# Nanobody substitutions against a Dabb family protein

The target is a Dabb family protein from Eubacteriales.

Target sequence: MIRHIVAWAHQKGFSAEENQHNAQKVKETLEALKGQIEGVVELEVLIDPLDTSDKSVMLISLFASQAALAAYQVHPAHLEAAGFVKSVMEERICLDFDLG

Starting nanobody, numbered sequentially along the chain: QVQLQESGGGLVQAGSSLRLACAATGSLFSRSFMGWYRQAPGKQRGMVAIITSRLEPAYADSVKGRFTISRDNAKNTVYLQMNSLKPEDTATYYCHAVELDRNGNPLDASQYWGQGTQVTVSS

The predicted pose of the binder on its target:
Amino acid sequence: MIRHIVAWAHQKGFSAEENQHNAQKVKETLEALKGQIEGVVELEVLIDPLDTSDKSVMLISLFASQAALAAYQVHPAHLEAAGFVKSVMEERICLDFDLG
Amino acid sequence: QVQLQESGGGLVQAGSSLRLACAATGSLFSRSFMGWYRQAPGKQRGMVAIITSRLEPAYADSVKGRFTISRDNAKNTVYLQMNSLKPEDTATYYCHAVELDRNGNPLDASQYWGQGTQVTVSS
């Protein structure tokens, strides 16, 4: 099982209301991928950080194998969703762990 | 300026085999994940198989054990060997390439599609 975690900050230049709207759209767009892409075991996006959080939006997901994660990353639906995320988010970090 | 060219489609009877080929430009081939997707009328385009140089190939559950994806680096070509074909395999098959950076992340909307090749499997 592969644990795939991605986190972002909001791009500068958006209002607080725009940031909240954008985060909601990121959540909806990415979570919909579970129904569109074969091999996604878990996928959740968290969008309401505490004040102690360094990042504002987090995707937490689970895949059966590295090959399943690779298929997800290059899937056309994911590429479209990633394009939207890049338009509103920045400072992306990614953590991938093999859970065995 | 064609970067991906599919071939090998056709009309066959159930139980038959076909081999699809996708030739890529050398620079695209060497820096991309490559794969096959298919689309039947009225359906969304679905993954069939993908291949990299470093990982085991990935397959849709519906084709596991029947289809095999492979690479020929000398010819900059990816193949899809399709055995035990069924009528539900009838679709347009598209070659797909996605450019990745050194960390394995996709570049900004840097994906390429072939024009498609039709596979029709009659009962």
């Amino acid at each position: 099982m592969i644990r795939h975690i991605v986190a972002w900050a909001h791009q500068k230049g958006f209002s607080a209301e725009e940031n909240q709207h954008n985060a909601q759209k990121v959540k909806e767009t990415l979570e919909a991928l579970k129904g569109q892409i074969e091999g996604v075991v878990e996928l959740e996006v968290l969008i309401d950080p505490l004040d102690t959080s360094d990042k504002s939006v987090m995707l937490i997901s689970l895949f059966a194998s590295q090959a399943a994660l690779a298929a997800y990353q290059v899937h056309p639906a994911h590429l479209e969703a990633a394009g939207f995320v890049k338009s509103v988010m920045e400072e992306r970090i990614c953590l991938d762990f093999d859970l065995g | 300026q064609v970067q991906l060219q599919e071939s090998g489609g056709g009309l066959v009877q159930a139980g038959s085999s076909l081999r699809l080929a996708c030739a890529a430009t050398g620079s695209l081939f060497s820096r991309s994940f490559m794969g096959w997707y298919r689309q039947a009328p009225g359906k969304q385009r679905g993954m069939v198989a993908i291949i990299t140089s470093r990982l085991e190939p990935a397959y849709a559950d519906s084709v596991k054990g029947r289809f095999t994806i492979s690479r020929d680096n000398a010819k900059n070509t990816v193949y899809l060997q399709m055995n035990s074909l069924k009528p539900e395999d009838t679709a347009t098959y598209y070659c797909h390439a996605v450019e990745l950076d050194r960390n394995g992340n996709p570049l900004d909307a840097s994906q390429y599609w072939g024009q498609g090749t039709q596979v029709t499997v009659s009962s």

Every structure and every effect on binding described here is computed, best read as a reasonable guess from a structure prediction model and not as a laboratory measurement.

## P106W

State whether P106W is favourable or unfavourable for binding. The binder's P106 sits in CDR3, where it rests against the target's L79. The substitution swaps a compact, rigid residue for a large aromatic one.

Prediction: Neither; it looks neutral, and the starting design remains the incumbent. W106 leaves L79 and instead meets the target's Q73, H78, A82 and R92, while the binder's Y37 gains H75 and its L107 gains R92. A wider set of contacts brings no expected gain, perhaps because the new ones merely replace what the proline already supplied.

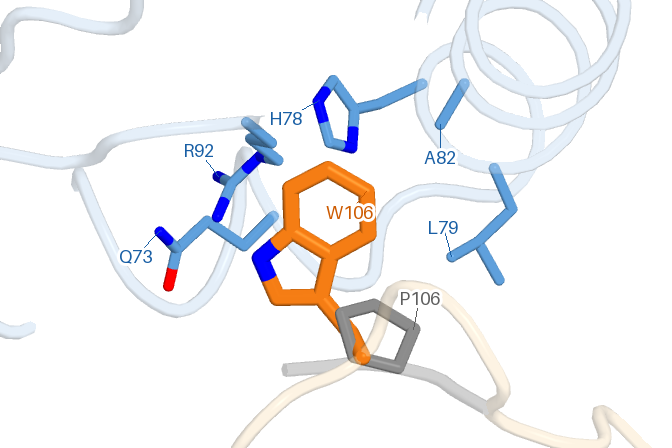
P106W in close-up, with the old side chain in gray, the new one in orange and target residues Q73, H78, L79, A82 and R92 in blue. The close-ups each come from a single predicted structure, whose polar contacts are dashed; some don't hold up in repeat predictions, and the text doesn't count them.

## F33V

If F33V were adopted, would it be worth keeping for binding purposes? F33 lies in CDR1 and touches the target's A70 and V74, two helix residues. Valine is also hydrophobic, but much smaller and not aromatic.

Prediction: Yes, binding improves with it, and by a large margin. The variant becomes the incumbent. V33 keeps V74 and gives up A70. Elsewhere, the binder's N105 gains a hydrogen bond to the target's R92 and P106 adds Q73, although V98 loses L79. One inference is that a smaller residue here lets the CDR3 contacts settle better; the direct contacts of V33 alone would not explain the gain.

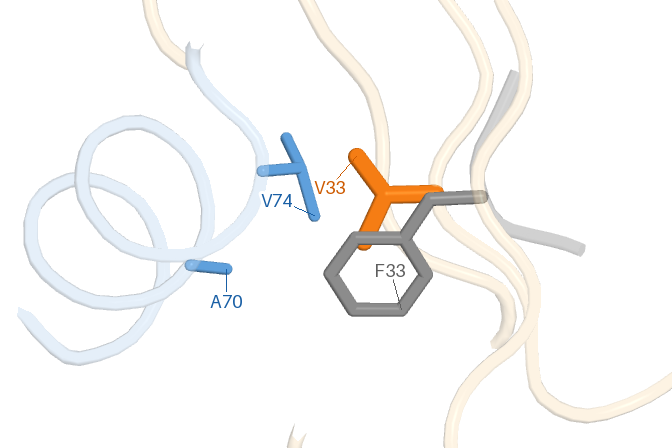
F33V in close-up, with target residues A70 and V74.

## D108G

If it isn't too much trouble, could you let me know whether D108G is likely to hurt the interaction with the target? D108, in CDR3, forms a salt bridge with the target's K86. Glycine has no side chain to offer in its place.

Prediction: Yes, it likely hurts it, so the incumbent stays. G108 has no lasting contact with the target. The probable reason is simple: K86 is positively charged, and the negative charge that paired with it is gone.

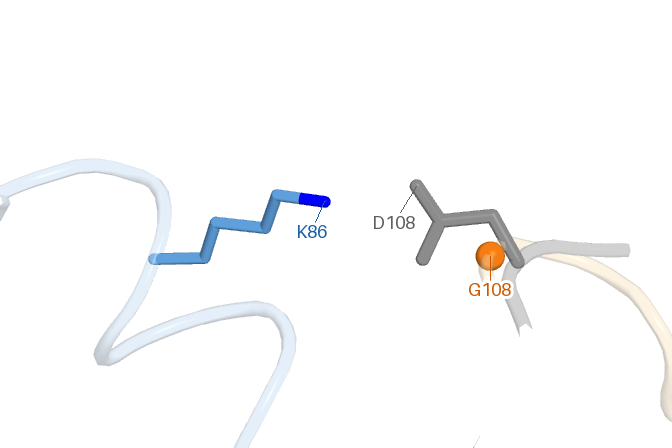
D108G in close-up, with target residue K86.

## D108E

I'm planning to introduce D108E into the incumbent. What happens to binding? The starting point is the same salt bridge between the binder's D108 and the target's K86. Glutamate keeps the negative charge on a slightly longer side chain.

Prediction: Binding stays put, and the incumbent is unchanged. E108 also forms a salt bridge with K86. This fits the idea that charge matters more at this position than the exact length of the acid.

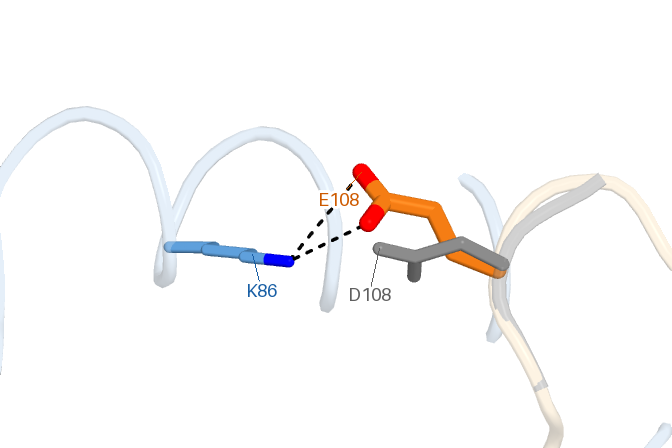
D108E in close-up, with target residue K86.

## Q111S

Is binding gained or reduced with Q111S? Q111 is a CDR3 residue lying against the target's L79. Serine is polar too, but shorter.

Prediction: Neither; it's unchanged, and the incumbent holds its place. S111 makes only marginal contact with L79. The likely reading is that a polar side chain contributes little against a hydrophobic leucine, so shortening it costs little.

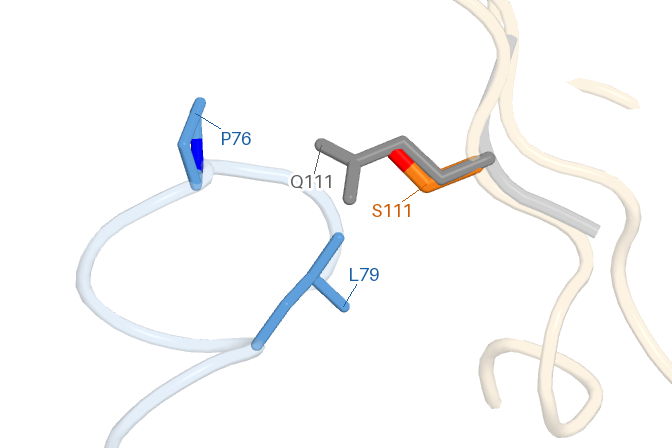
Q111S in close-up, with target residues P76 and L79.

## A58F

Is A58F favourable or unfavourable for binding? A58 is in CDR2, and its small methyl side chain reaches only the target's A67. Phenylalanine puts a large aromatic ring in that spot.

Prediction: Favourable. The improvement is clear, and this variant becomes the incumbent, now carrying both F33V and A58F. F58 touches E38 and G39 in a target loop as well as A67, A68 and A71 on a helix. The small alanines and glycine probably leave room for a broad hydrophobic ring that alanine could not fill.

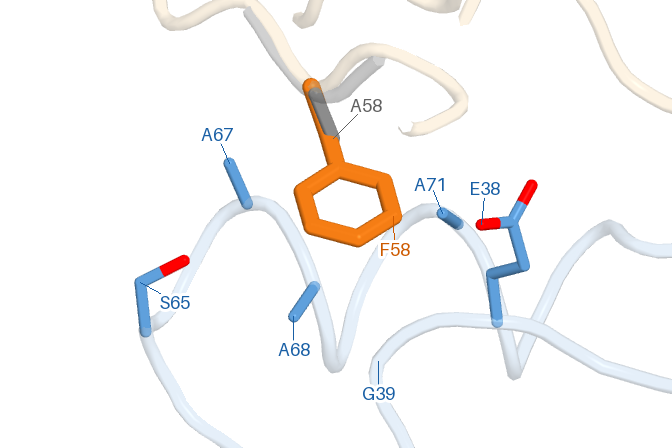
A58F in close-up, with target residues E38, G39, S65, A67, A68 and A71.

## L100Y

Would L100Y be worth keeping for binding purposes? L100, in CDR3, has only slight contact with the target's V74. Tyrosine is larger, aromatic and carries a hydroxyl group.

Prediction: No, binding declines with it, and the incumbent stays. Y100 grazes A70, Q73 and V74 without settling firmly on any of them, and the binder's P106 loses its contact with L79. The added bulk may disturb neighbouring CDR3 contacts more than it contributes itself.

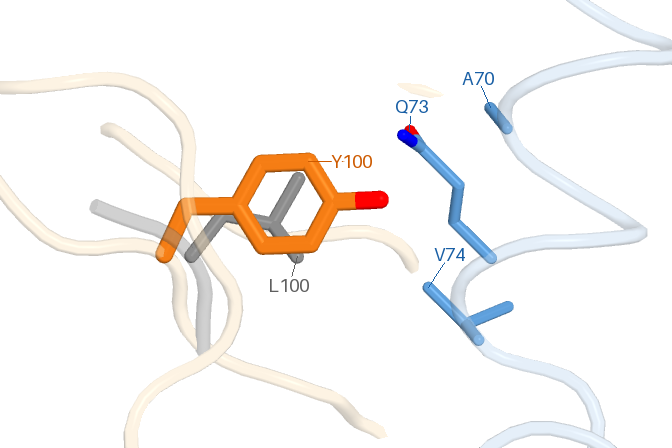
L100Y in close-up, with target residues A70, Q73 and V74.

## F58S

Could you tell me whether F58S is likely to hurt the interaction with the target? In the incumbent, F58 spans the target's E38, G39, A67, A68 and A71. Serine is small and polar.

Prediction: Yes, it likely hurts it, and F58 is retained. S58 touches only A67. Losing the ring's broad hydrophobic surface is the probable cause.

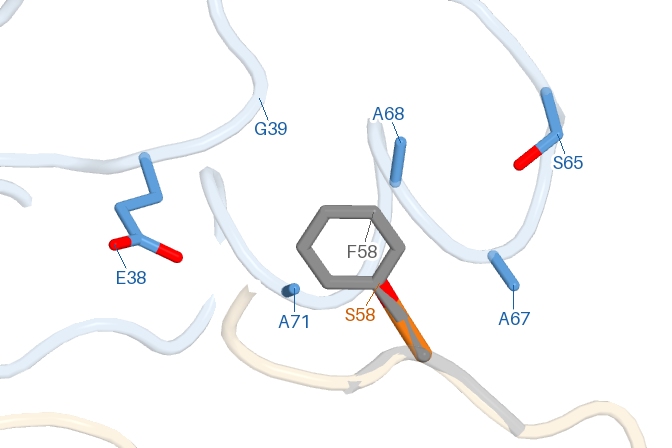
F58S in close-up, with target residues E38, G39, S65, A67, A68 and A71.

## V98M

Suppose V98M is introduced next: what happens to binding? V98 is a CDR3 residue resting on the target's V74. Methionine is longer and more flexible, but still hydrophobic.

Prediction: Binding decreases, leaving the incumbent in place. M98 keeps V74 and adds L79, while the binder's H96 moves its contact from P76 to V74. The extra contact at position 98 therefore does not pay off. The H96 shift may be part of the cost, though the contacts do not settle the matter.

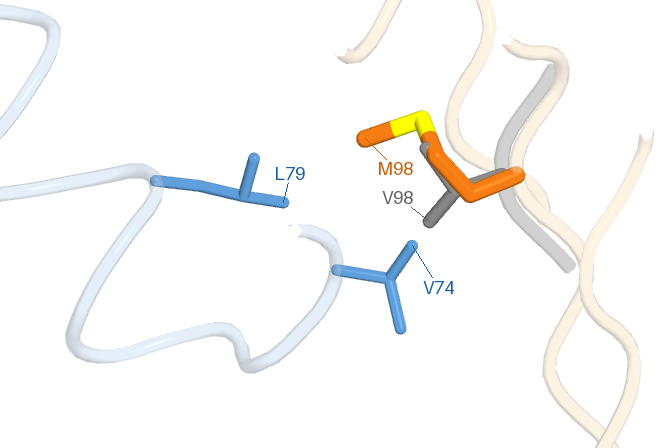
V98M in close-up, with target residues V74 and L79.

## D108E beside F58

Is binding gained or reduced with D108E now that the incumbent carries F58? D108 still forms its salt bridge with the target's K86, and glutamate again preserves the charge.

Prediction: Neither; it's unchanged, as it was before A58F arrived. This time E108 has only a faint contact with K86 in the model, yet the expected binding holds. Keeping a negative charge near the lysine may be enough, even without a well-formed salt bridge.

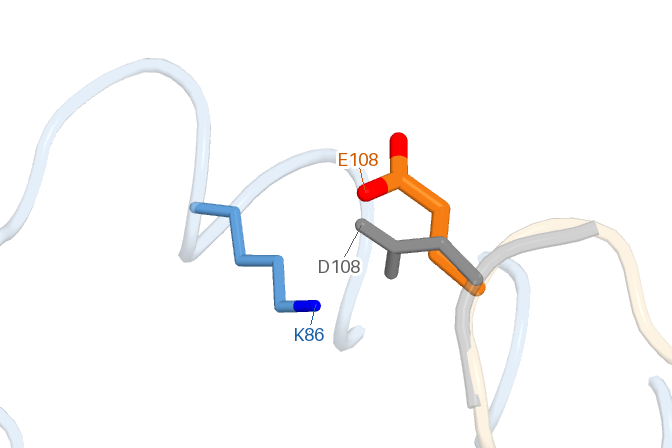
D108E in the F58-containing design, with target residue K86.

## F58V

State whether F58V is favourable or unfavourable for binding. The residue being replaced touches the target's E38, G39, A67, A68 and A71. Valine remains hydrophobic but is smaller and has no ring.

Prediction: Unfavourable, and strongly so; the incumbent keeps F58. V58 touches only A67. The binder's D61 gains side contact with E38, but N105 loses its hydrogen bond to R92. Hydrophobic character alone appears insufficient here. Why valine fares worse than serine, which also keeps only A67, is not clear from the contacts at this position.

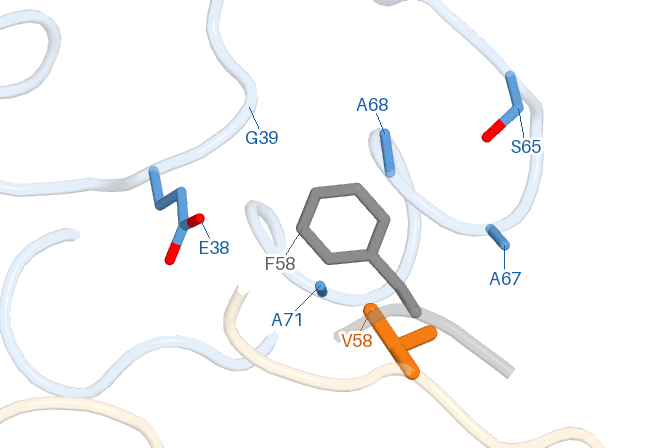
F58V in close-up, with target residues E38, G39, S65, A67, A68 and A71.

## N105Q

If N105Q were adopted, would it be worth keeping for binding? N105, in CDR3, makes a hydrogen bond to the target's R92. Glutamine has the same amide group on a longer chain.

Prediction: Not especially; binding barely changes, and the incumbent stands. Q105 keeps the hydrogen bond and also lies against R92. The shared amide probably explains why the two residues are interchangeable here.

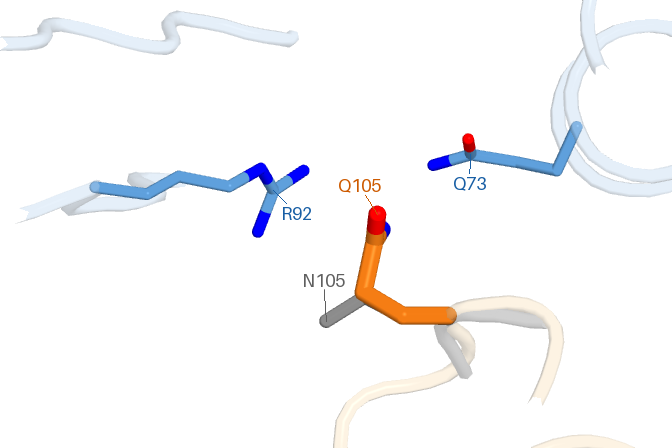
N105Q in close-up, with target residues Q73 and R92.

## L100R

Is L100R likely to hurt the interaction with the target? L100 only skims the target's V74. Arginine is long and positively charged.

Prediction: No, the interaction probably stays the same, so the incumbent is kept. R100 makes a firmer contact with V74 than leucine did. The hydrophobic part of its chain may supply that contact, but with no charged partner seen, there is no obvious source of further gain.

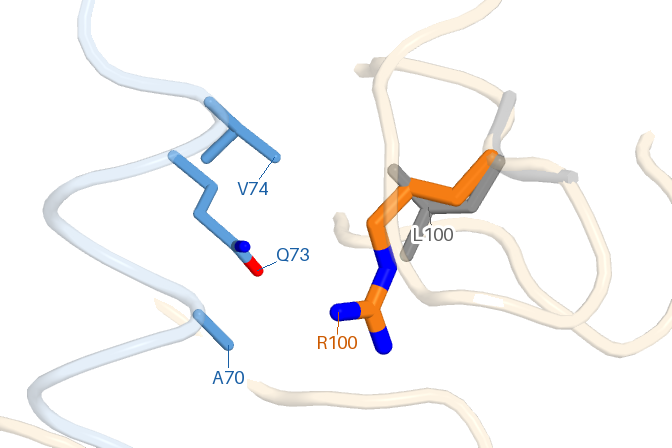
L100R in close-up, with target residues A70, Q73 and V74.

## I50D

I'm considering I50D. What happens to binding? I50 is a CDR2 residue that touches the target's A71 in the incumbent. Aspartate replaces a hydrophobic side chain with a negatively charged one.

Prediction: Binding stays put, and the incumbent is unchanged. D50 still touches A71, and the binder's Y37 gains contact with H75. A charge facing an alanine would usually look like a poor exchange, and the contacts do not fully explain why it is tolerated.

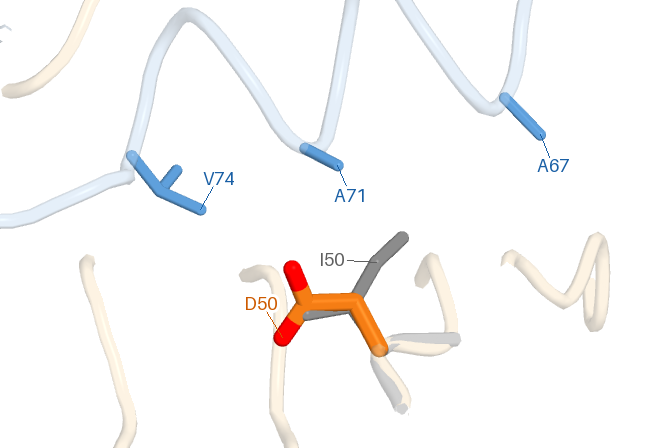
I50D in close-up, with target residues A67, A71 and V74.

## F58L

Is binding gained or reduced with F58L? F58 covers the target's E38, G39, A67, A68 and A71. Leucine is a sizeable hydrophobic residue without an aromatic ring.

Prediction: Reduced, by a large margin, and F58 remains in the incumbent. L58 holds A67 and A68 but loses E38, G39 and A71. The inference is that the reach of the flat ring matters, not just greasiness.

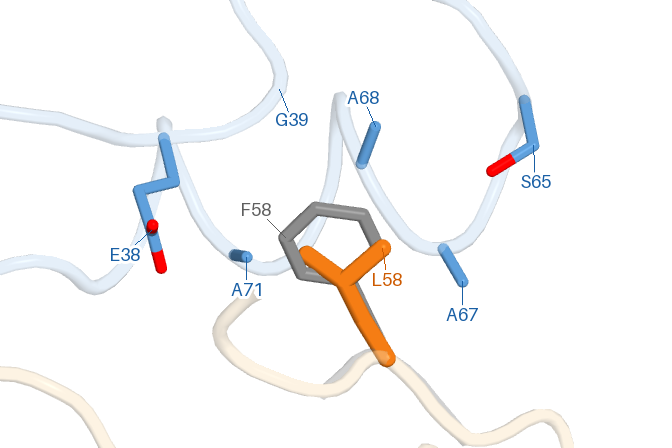
F58L in close-up, with target residues E38, G39, S65, A67, A68 and A71.

## V98I

Is V98I favourable or unfavourable for binding? V98 rests on the target's V74, and isoleucine is its close relative, larger by a single carbon.

Prediction: Unfavourable, and by a large margin, so the incumbent keeps V98. I98 retains V74 and adds L79, just as M98 did. More contact again accompanies weaker predicted binding. Extra bulk may be unwelcome here, but the contacts do not explain the size of the drop.

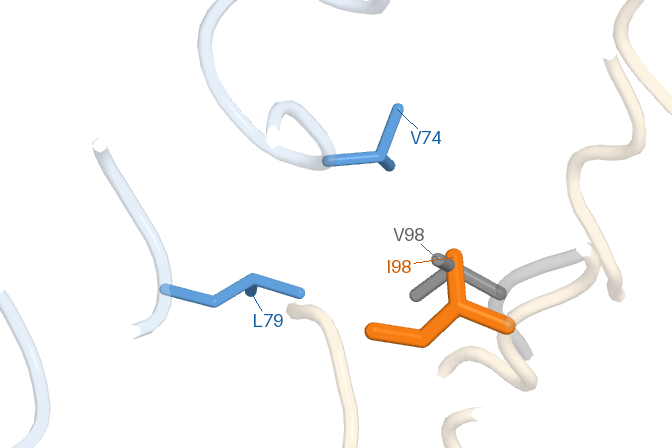
V98I in close-up, with target residues V74 and L79.

## I50L

Would I50L be worth keeping for binding purposes? I50 touches the target's A71, and leucine has the same size and hydrophobic character with a different branching pattern.

Prediction: No, binding declines with it, and I50 stays. L50 still touches A71 and Y37 gains H75, the same contacts reported for D50, which was neutral. The contacts therefore do not explain this loss.

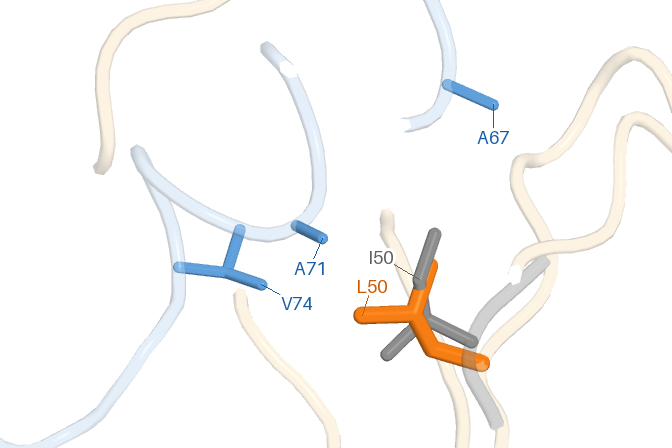
I50L in close-up, with target residues A67, A71 and V74.

## F58I

Could F58I hurt the interaction with the target? F58 meets E38, G39, A67, A68 and A71, while isoleucine is hydrophobic, branched and lacks a ring.

Prediction: Yes, it likely hurts it, and severely; the incumbent is retained. I58 keeps A67 and A71 only. The binder's D61 gains E38 and V98 gains L79, but N105 loses its hydrogen bond to R92 and P106 loses Q73. As with valine and leucine, an aliphatic side chain does not replace the aromatic ring.

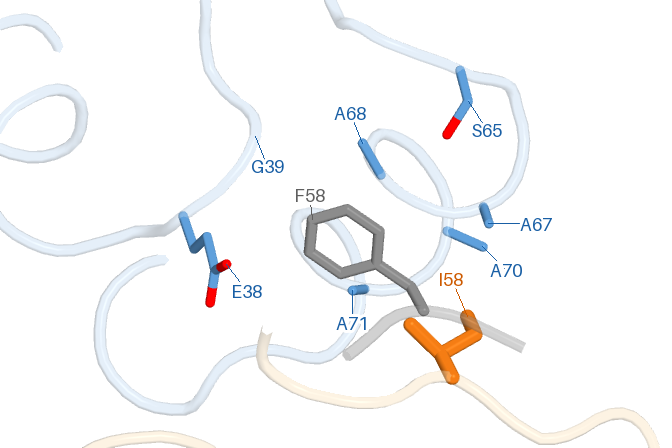
F58I in close-up, with target residues E38, G39, S65, A67, A68, A70 and A71.

## Which design is the final incumbent?

It is the starting nanobody with two substitutions, F33V and A58F. It is predicted to bind far better than the start, and the model is confident in the interface, though whether it really binds is unknown.

Final sequence: QVQLQESGGGLVQAGSSLRLACAATGSLFSRSVMGWYRQAPGKQRGMVAIITSRLEPFYADSVKGRFTISRDNAKNTVYLQMNSLKPEDTATYYCHAVELDRNGNPLDASQYWGQGTQVTVSS

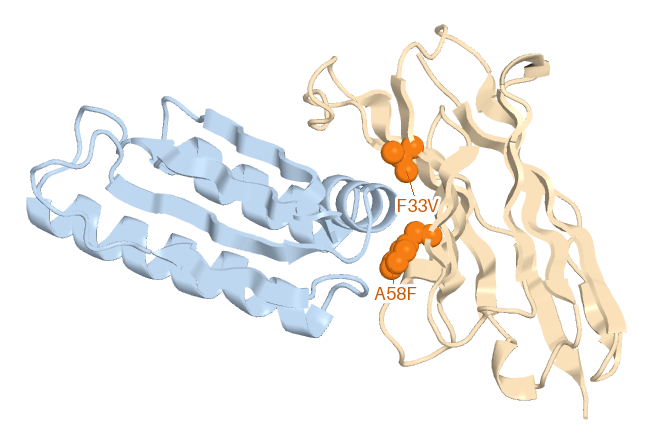
The whole final complex, with the target in pale blue, the binder in pale orange and the side chains that differ from the start as orange spheres.

## What does this target want from a binder?

The predictions favor an aromatic residue at position 58, over the target's A67, A68 and A71 and beside E38 and G39. Phenylalanine beats alanine, serine, valine, leucine and isoleucine there, so neither small nor aliphatic side chains are good substitutes.

At position 33, valine against V74 is strongly preferred to phenylalanine, the only comparison made. Position 98 also favors valine: methionine and isoleucine both reach L79 as well, yet both are expected to weaken binding.

Position 108 needs a negative charge near the target's K86. Aspartate and glutamate are equivalent, while glycine is worse. At position 105, an amide that can hydrogen bond to R92 suits the site, whether asparagine or glutamine.

Other positions give looser guidance. Position 50 accepts isoleucine or aspartate but not leucine, for reasons the contacts leave open. Position 100 tolerates leucine or arginine, while tyrosine is unfavourable. Serine at 111 and tryptophan at 106 change little, so these are less promising places to seek gains.

The binder's Y37, H96 and W113 all contact P76, and D61 makes a backbone hydrogen bond to E38 despite the like charges nearby. None of these four was substituted, so their importance is untested. The broader caution is that adding contacts does not by itself improve predicted binding: what fills the space matters more than how much is touched.